# Nanobody variants against an IS110 family transposase

The target was an IS110 family transposase from *Chryseobacterium tructae*.

Target sequence: MRQKYVIGIDISKSKLDCAIMDSEYKIQCEQIIPNTEKGISSFLKGILKLLKITKEDLLICCENTGIYNRPLEKFLFKNQSICFGWNILLKIKKSSQ

Starting nanobody, numbered sequentially along the chain: QVQLVESGGGLVQPGGSLRLSCAASGFTYSPLQMGWYRQAPGKQRELVARFFWGGFPDYADSVKGRFTISGDNAKNTVYLQMNSLKPEDTAVYYCNAIRAVNIAEAEVDDYWGQGTQVTVSS

The predicted pose of the binder on its target:
Amino acid sequence: MRQKYVIGIDISKSKLDCAIMDSEYKIQCEQIIPNTEKGISSFLKGILKLLKITKEDLLICCENTGIYNRPLEKFLFKNQSICFGWNILLKIKKSSQ
Amino acid sequence: QVQLVESGGGLVQPGGSLRLSCAASGFTYSPLQMGWYRQAPGKQRELVARFFWGGFPDYADSVKGRFTISGDNAKNTVYLQMNSLKPEDTAVYYCNAIRAVNIAEAEVDDYWGQGTQVTVSS
Repeated sequence: MRQKYVIGIDISKSKLDCAIMDSEYKIQCEQIIPNTEKGISSFLKGILKLLKITKEDLLICCENTGIYNRPLEKFLFKNQSICFGWNILLKIKKSSQ
Repeated sequence: QVQLVESGGGLVQPGGSLRLSCAASGFTYSPLQMGWYRQAPGKQRELVARFFWGGFPDYADSVKGRFTISGDNAKNTVYLQMNSLKPEDTAVYYCNAIRAVNIAEAEVDDYWGQGTQVTVSS
């Protein structure tokens, strides 16, 4: 109920493949960003501005990849109001063209 | 081809109602935002209502309490229910959709429908 959007993240060494989904898990957009704290921070700032929401409206889900999680973990530690969950079933759904 | 198709405009007496629809097609994903703008003769286009699939709608002050925007996520369609219509609501109503180009840079593309005429007259 509190979360209005879900961000699914697929973590790679140098990149994060991000999908923004609405509350029905329909994809609104996808973007690849750098796997850095600055990349993550800029991306989240853009989301809040464009969707006119707050950090408390977001749920971030990703698979645990071990050592490549560190920038995201540091970001989440500094932004503890963002809900976060490890969910291996999170997949980016594609719409027909 | 991205396409926004409006329908539901027409002629109505003051106090009447109309329901506008806008169906979005050709988008890979649902637009971040859809909405309605209107333009009366001799005036600039103005916001009427914004719709966010996960958020709360946003309305111009002049239509609050009379107009309601809603959406059907399965159809990528938004509706504008227009009640208690007044002559000053007469305008061409345009559907708008926004797609993200670069979220980190807050960069978007705007898409517009062809417009549908709403006329409120005795």

Every structure and binding outcome here is a computed prediction, not a measurement.

## CDR2 and the helix-facing side of CDR3

I'd call W53E a heavy loser for predicted binding compared with the starting design. In CDR2, W53 had rested against target D22 and Q28, whereas the mutant could not be placed reliably. Glutamate probably suffered both from losing the broad ring and from bringing negative charge near target D22.

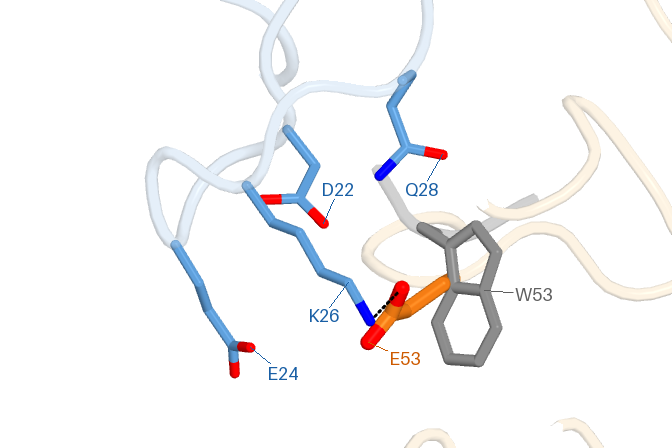
W53E beside target D22, E24, K26 and Q28, with the old side chain gray, the new one orange and target residues blue. Only one of the repeated predictions is pictured each time, with dashes for its possible hydrogen bonds; a bond that most other predictions lack is treated as absent in the text.

Introducing F56Q into CDR2 raised predicted affinity, and this mutant became the running best. F56 had leaned on target K4, which glutamine only grazed, while binder A106 picked up a contact with target K49. The local contacts did not explain the gain.

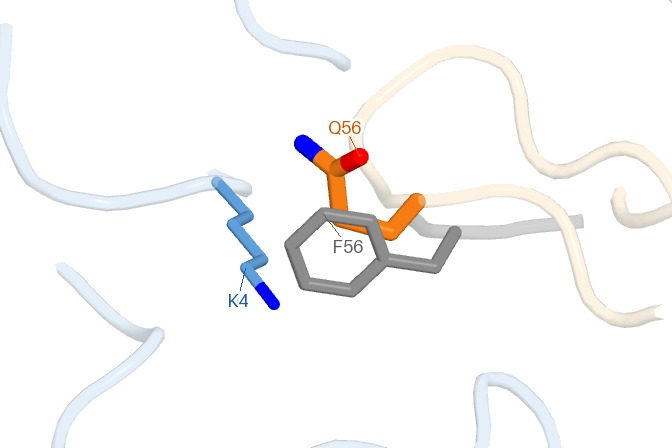
F56Q beside target K4.

Consider F52L, which greatly worsened modelled binding relative to the running best. The CDR2 phenylalanine had lain against target L51 and K52, but leucine reached only L51. The larger, flat ring may have been needed to cover both side chains.

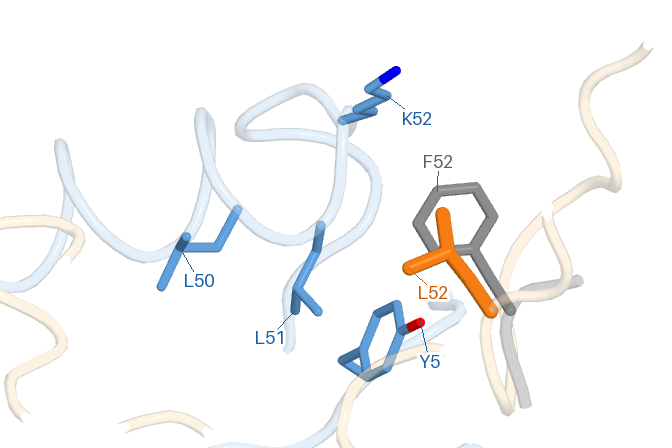
F52L near target Y5, L50, L51 and K52.

A106L made predicted binding stronger and joined F56Q in the running best. In CDR3, alanine had touched K49 and L50 of the target helix, and leucine extended this to G46. Glycine leaves room on a helix surface, which the longer side chain plausibly filled. Nearby, the binder's V101 backbone replaced N102 in bonding to target Q31, and I103 drew away from target I20 and C29.

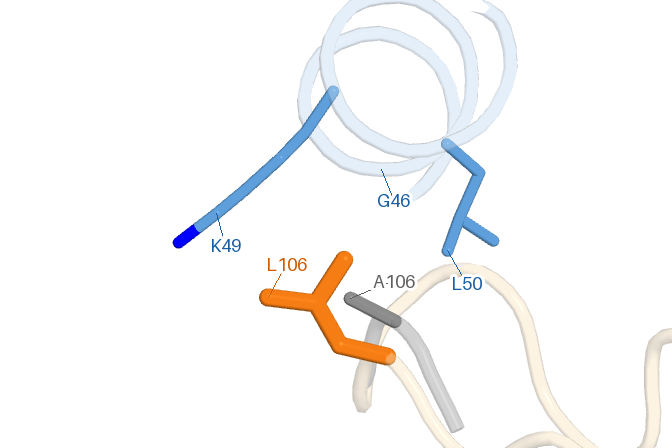
A106L against target G46, K49 and L50.

I'd call I103V neutral for predicted binding, and the running best kept isoleucine. Both CDR3 residues made a backbone hydrogen bond to target Q31 and nestled among Q31, F43, G46, I47 and L50. Valine apparently filled this largely hydrophobic patch adequately, although binder V108 lost touch with target L50.

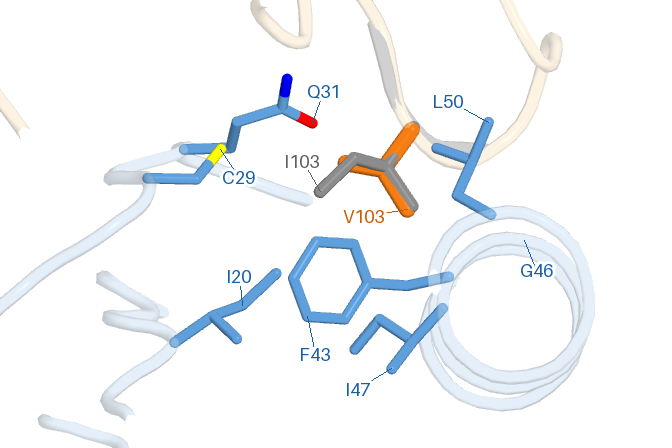
I103V among target Q31, F43, G46, I47 and L50.

## CDR1, the target strand and the neighbouring binder loops

Introducing Y29G and F52I together sharply lowered predicted affinity. In CDR1, Y29 had stretched along target I27, Q28, C29 and E30, hydrogen-bonding to E30, while F52 had covered target L51 and K52. Without these rings, no dependable binding arrangement emerged, and the loss could not be assigned to either change alone.

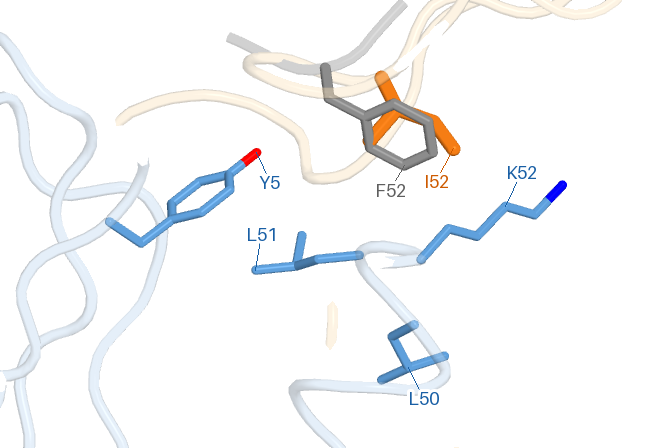
F52I near target Y5, L50, L51 and K52.

Consider I103S, which left modelled binding far worse and the binder's placement uncertain. Isoleucine had fitted against target F43, G46, I47 and L50. Serine could in principle have kept the backbone bond to target Q31, so the missing hydrophobic bulk was the likelier cause.

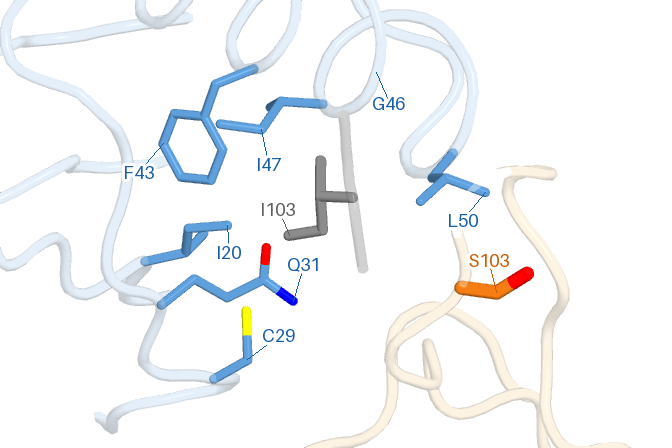
I103S laid onto the earlier design's pose, near target Q31, F43, I47 and L50.

P57T with V101I made predicted binding stronger, and both entered the running best. Neither proline nor threonine at binder position 57 touched the target consistently, and I101 kept valine's backbone bond to target Q31. However, binder Q56 now settled against target Y5 and hydrogen-bonded to it and to the target L51 backbone. This suggested an indirect benefit through loop shape, without showing which change was responsible.

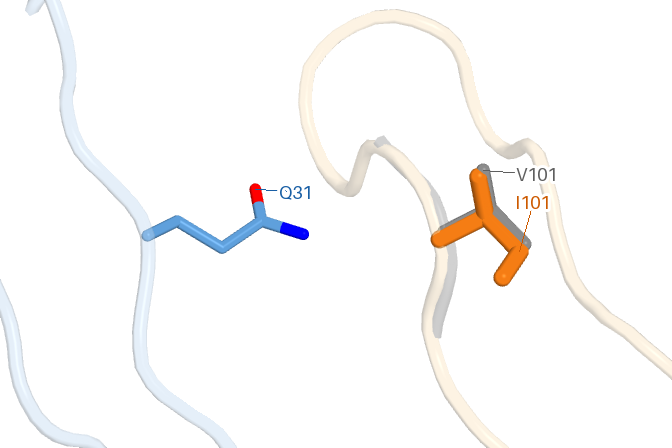
V101I beside target Q31.

I'd call Y29V with L32E a heavy loser for expected binding. In CDR1, valine retained only Q28 of the target stretch that tyrosine had covered, giving up the E30 hydrogen bond. L32 had met target L50 and L51, while glutamate met only L51, probably a poor neighbour for a charge. Binder Q56 also lost its hydrogen bonds, and new CDR3 contacts with target Q31 and F43 did not compensate. Either change could have dominated.

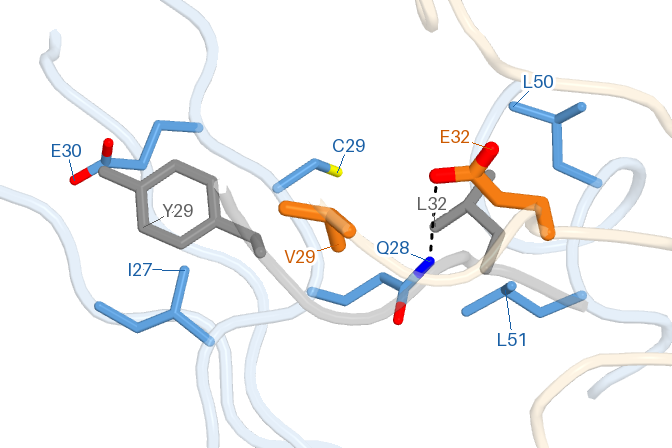
Y29V and L32E near target I27, Q28, C29, E30, L50 and L51.

Introducing I103V into the updated running best kept predicted affinity about level, and it was not adopted. Valine again preserved isoleucine's contacts with target Q31 and the helix, suggesting that one carbon could be spared. Binder V108 again left target L50, while framework N73 gained packing against target E24.

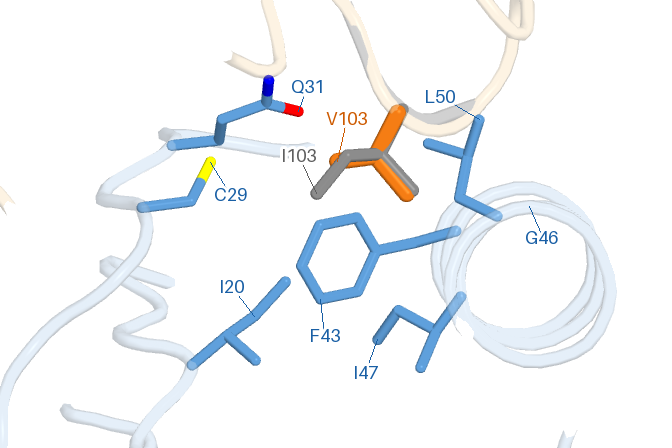
I103V surrounded by target I20, C29, Q31, F43, I47 and L50.

Consider S30N, which left modelled binding much the same and was not kept. The CDR1 serine had hydrogen-bonded to target K26 and paired backbones with I27, whereas asparagine only brushed that region. Binder N76 and A100 also lost their contacts with target K26 and C29, respectively. Why these losses cost so little was unclear.

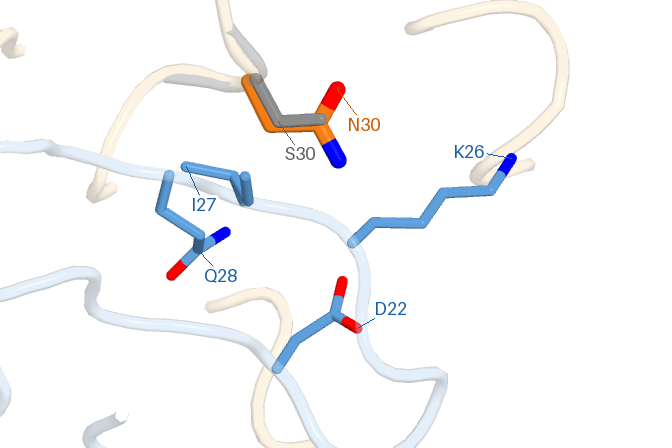
S30N near target D22, K26, I27 and Q28.

P31Q with N102R made predicted binding far weaker, leaving no trustworthy model of the complex. Binder P31 had only skimmed target Q28, as N102 had target Q31, so lost contacts explained little. Proline may have shaped CDR1, or arginine may have fitted poorly in CDR3.

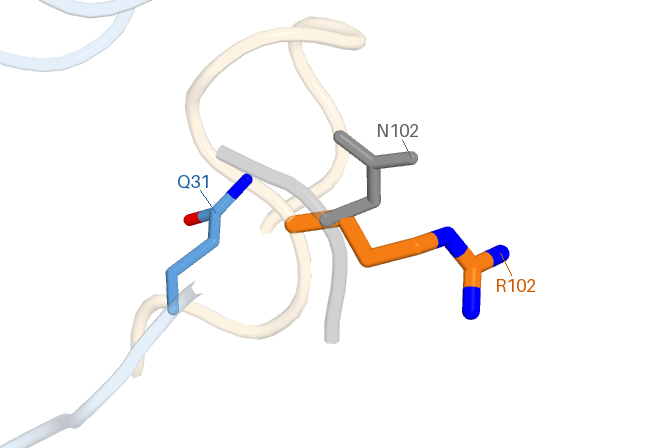
N102R beside target Q31.

## CDR2 near target D22 and Y5, and CDR3 near target Q31

I'd call W53H a loser for predicted binding by a wide margin. Histidine traded tryptophan's packing against target D22 and Q28 for a hydrogen bond to D22. The binder shifted, its L32 and Q33 bonding to target Y5 while Y29 lost target I27, Q28 and the E30 bond. Together with W53E, this pointed to a need for tryptophan's broad surface.

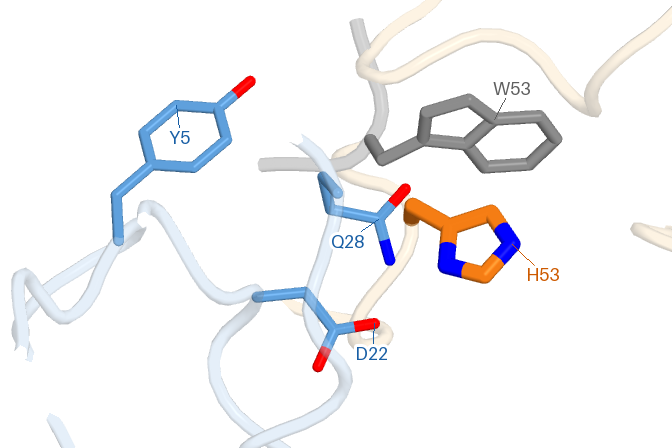
W53H near target Y5, D22 and Q28.

Introducing G54F into CDR2 greatly lowered computed affinity. Glycine had made a backbone hydrogen bond to target Y5, and phenylalanine instead pressed against target Y5, L51 and I53. Binder Q56 lost its hold on target Y5 and the L51 backbone. The ring seemed to displace polar interactions worth more than its added packing.

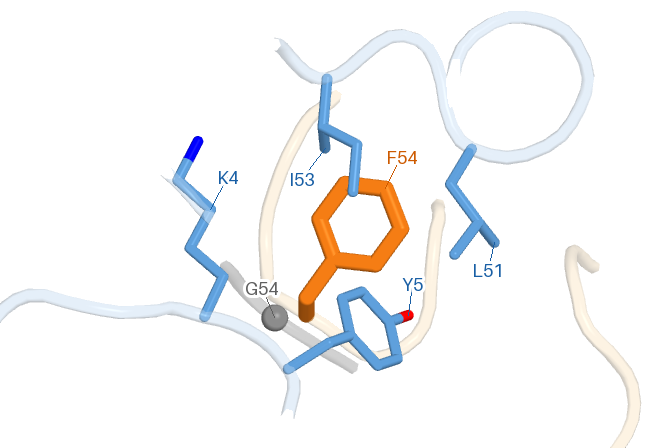
G54F among target K4, Y5, L51 and I53.

Consider I101T with I103N, which severely worsened predicted binding and yielded no reliable placement. Both CDR3 isoleucines had bonded to target Q31 through their backbones, but I103 had also engaged the helix. The I103S mutant made polarity at 103 a plausible cause, though a contribution from I101T remained possible.

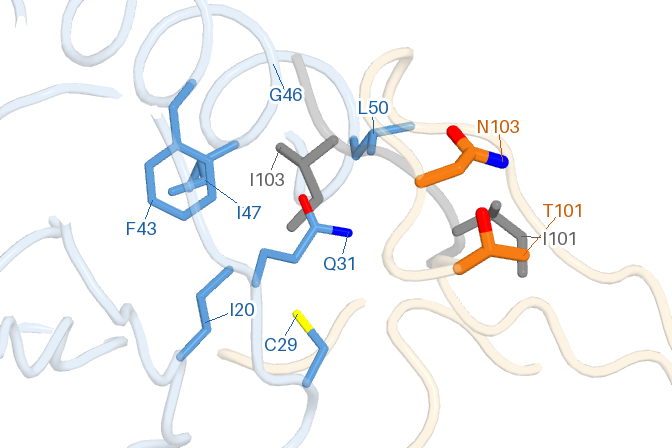
I101T and I103N laid onto the earlier design's pose, near target Q31, F43, I47 and L50.

Q56L with N102R made modelled binding much weaker. Leucine could not reproduce glutamine's hydrogen bonds to target Y5 and L51, and lay against target R2, Q3 and K4 in a shifted complex. Binder R102 grazed target L50 instead of Q31, and Y29 lost target E30. N102R had now appeared in two poor mutants but never alone, so responsibility stayed unresolved.

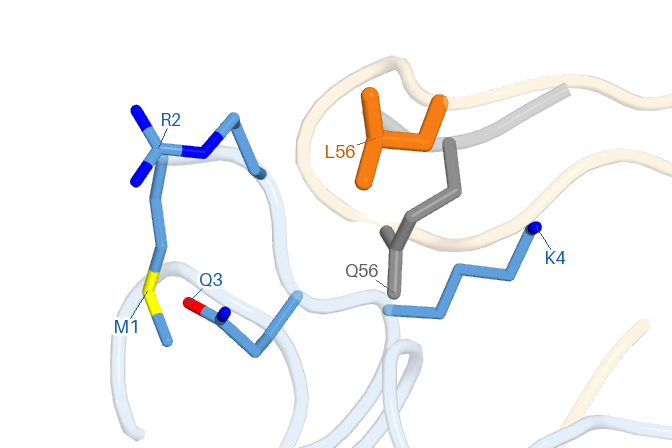
Q56L near target M1, R2, Q3 and K4, with the old binder laid onto the new pose.

## CDR3 between the target strand and helix

I'd call A104S neutral for predicted binding, and alanine stayed. Serine kept alanine's contact with target S42 and added a hydrogen bond to target Q31, as did binder N102. Meanwhile, binder I101 lost its bond to that residue, and I103 swapped packing against target Q31 for I20. The exchanges may have cancelled out.

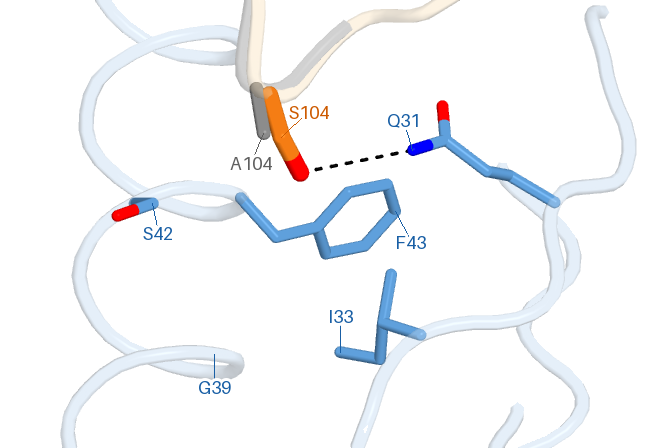
A104S near target Q31, I33, G39, S42 and F43.

Introducing A100M lowered expected affinity. Alanine had sat against C29 on the target strand, whereas methionine reached to target L50 and L51, and framework N76 lost its bond to target K26. A small side chain presumably allowed a closer fit along the strand.

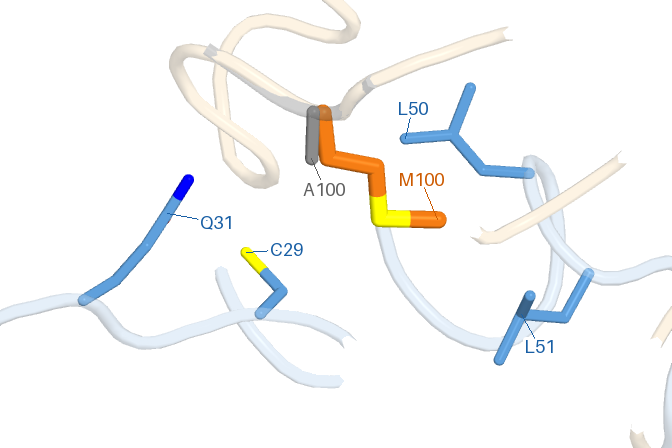
A100M near target C29, Q31, L50 and L51.

Consider I103S on the current running best, where it again made predicted binding far worse. Isoleucine's fit against target Q31, F43, G46, I47 and L50 gave way to an uncertain placement. Since valine had been tolerated, the patch appeared to need a nonpolar side chain of moderate size.

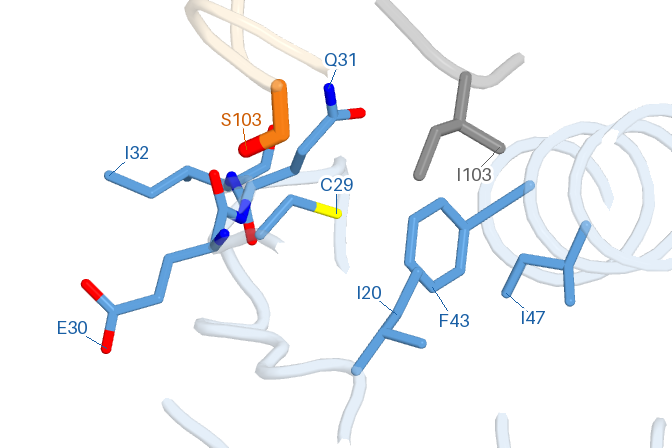
I103S laid onto the earlier design's pose, near target I20, C29, Q31, F43 and I47.

## The interface as a whole

The best design carried F56Q, P57T, V101I and A106L. It was predicted to bind far better than the start, with a confidently modelled interface.

Its sequence: QVQLVESGGGLVQPGGSLRLSCAASGFTYSPLQMGWYRQAPGKQRELVARFFWGGQTDYADSVKGRFTISGDNAKNTVYLQMNSLKPEDTAVYYCNAIRAINIAELEVDDYWGQGTQVTVSS

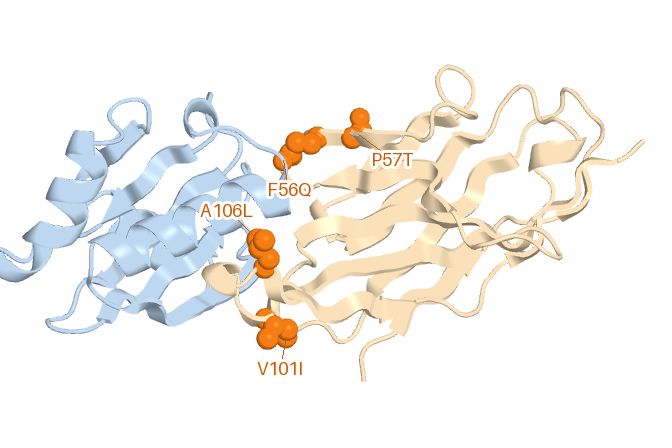
The whole final complex, with the target pale blue, the binder pale orange and side chains that differ from the start as orange spheres.

The predictions favored hydrophobic coverage of the target helix, with isoleucine or valine at binder position 103 and leucine at 106, alongside L32 and V108 against target L50. In CDR2 they favored large aromatics, F52 against target L51 and K52, and W53 against target D22 and Q28. Near target Y5 they favored glycine at 54 and a hydrogen-bonding glutamine at 56. Along the target strand, a small A100 was preferred, and Y29 looked worth keeping, although it was changed only in pairs. Binder T57 and I101 were likewise supported only together.

The models tolerated modest polar changes at binder positions 30 and 104. They argued against polar residues at 103, smaller side chains at 52 or 53, and bulk at 54 or 100, with less certain warnings against glutamate at 32 and arginine at 102.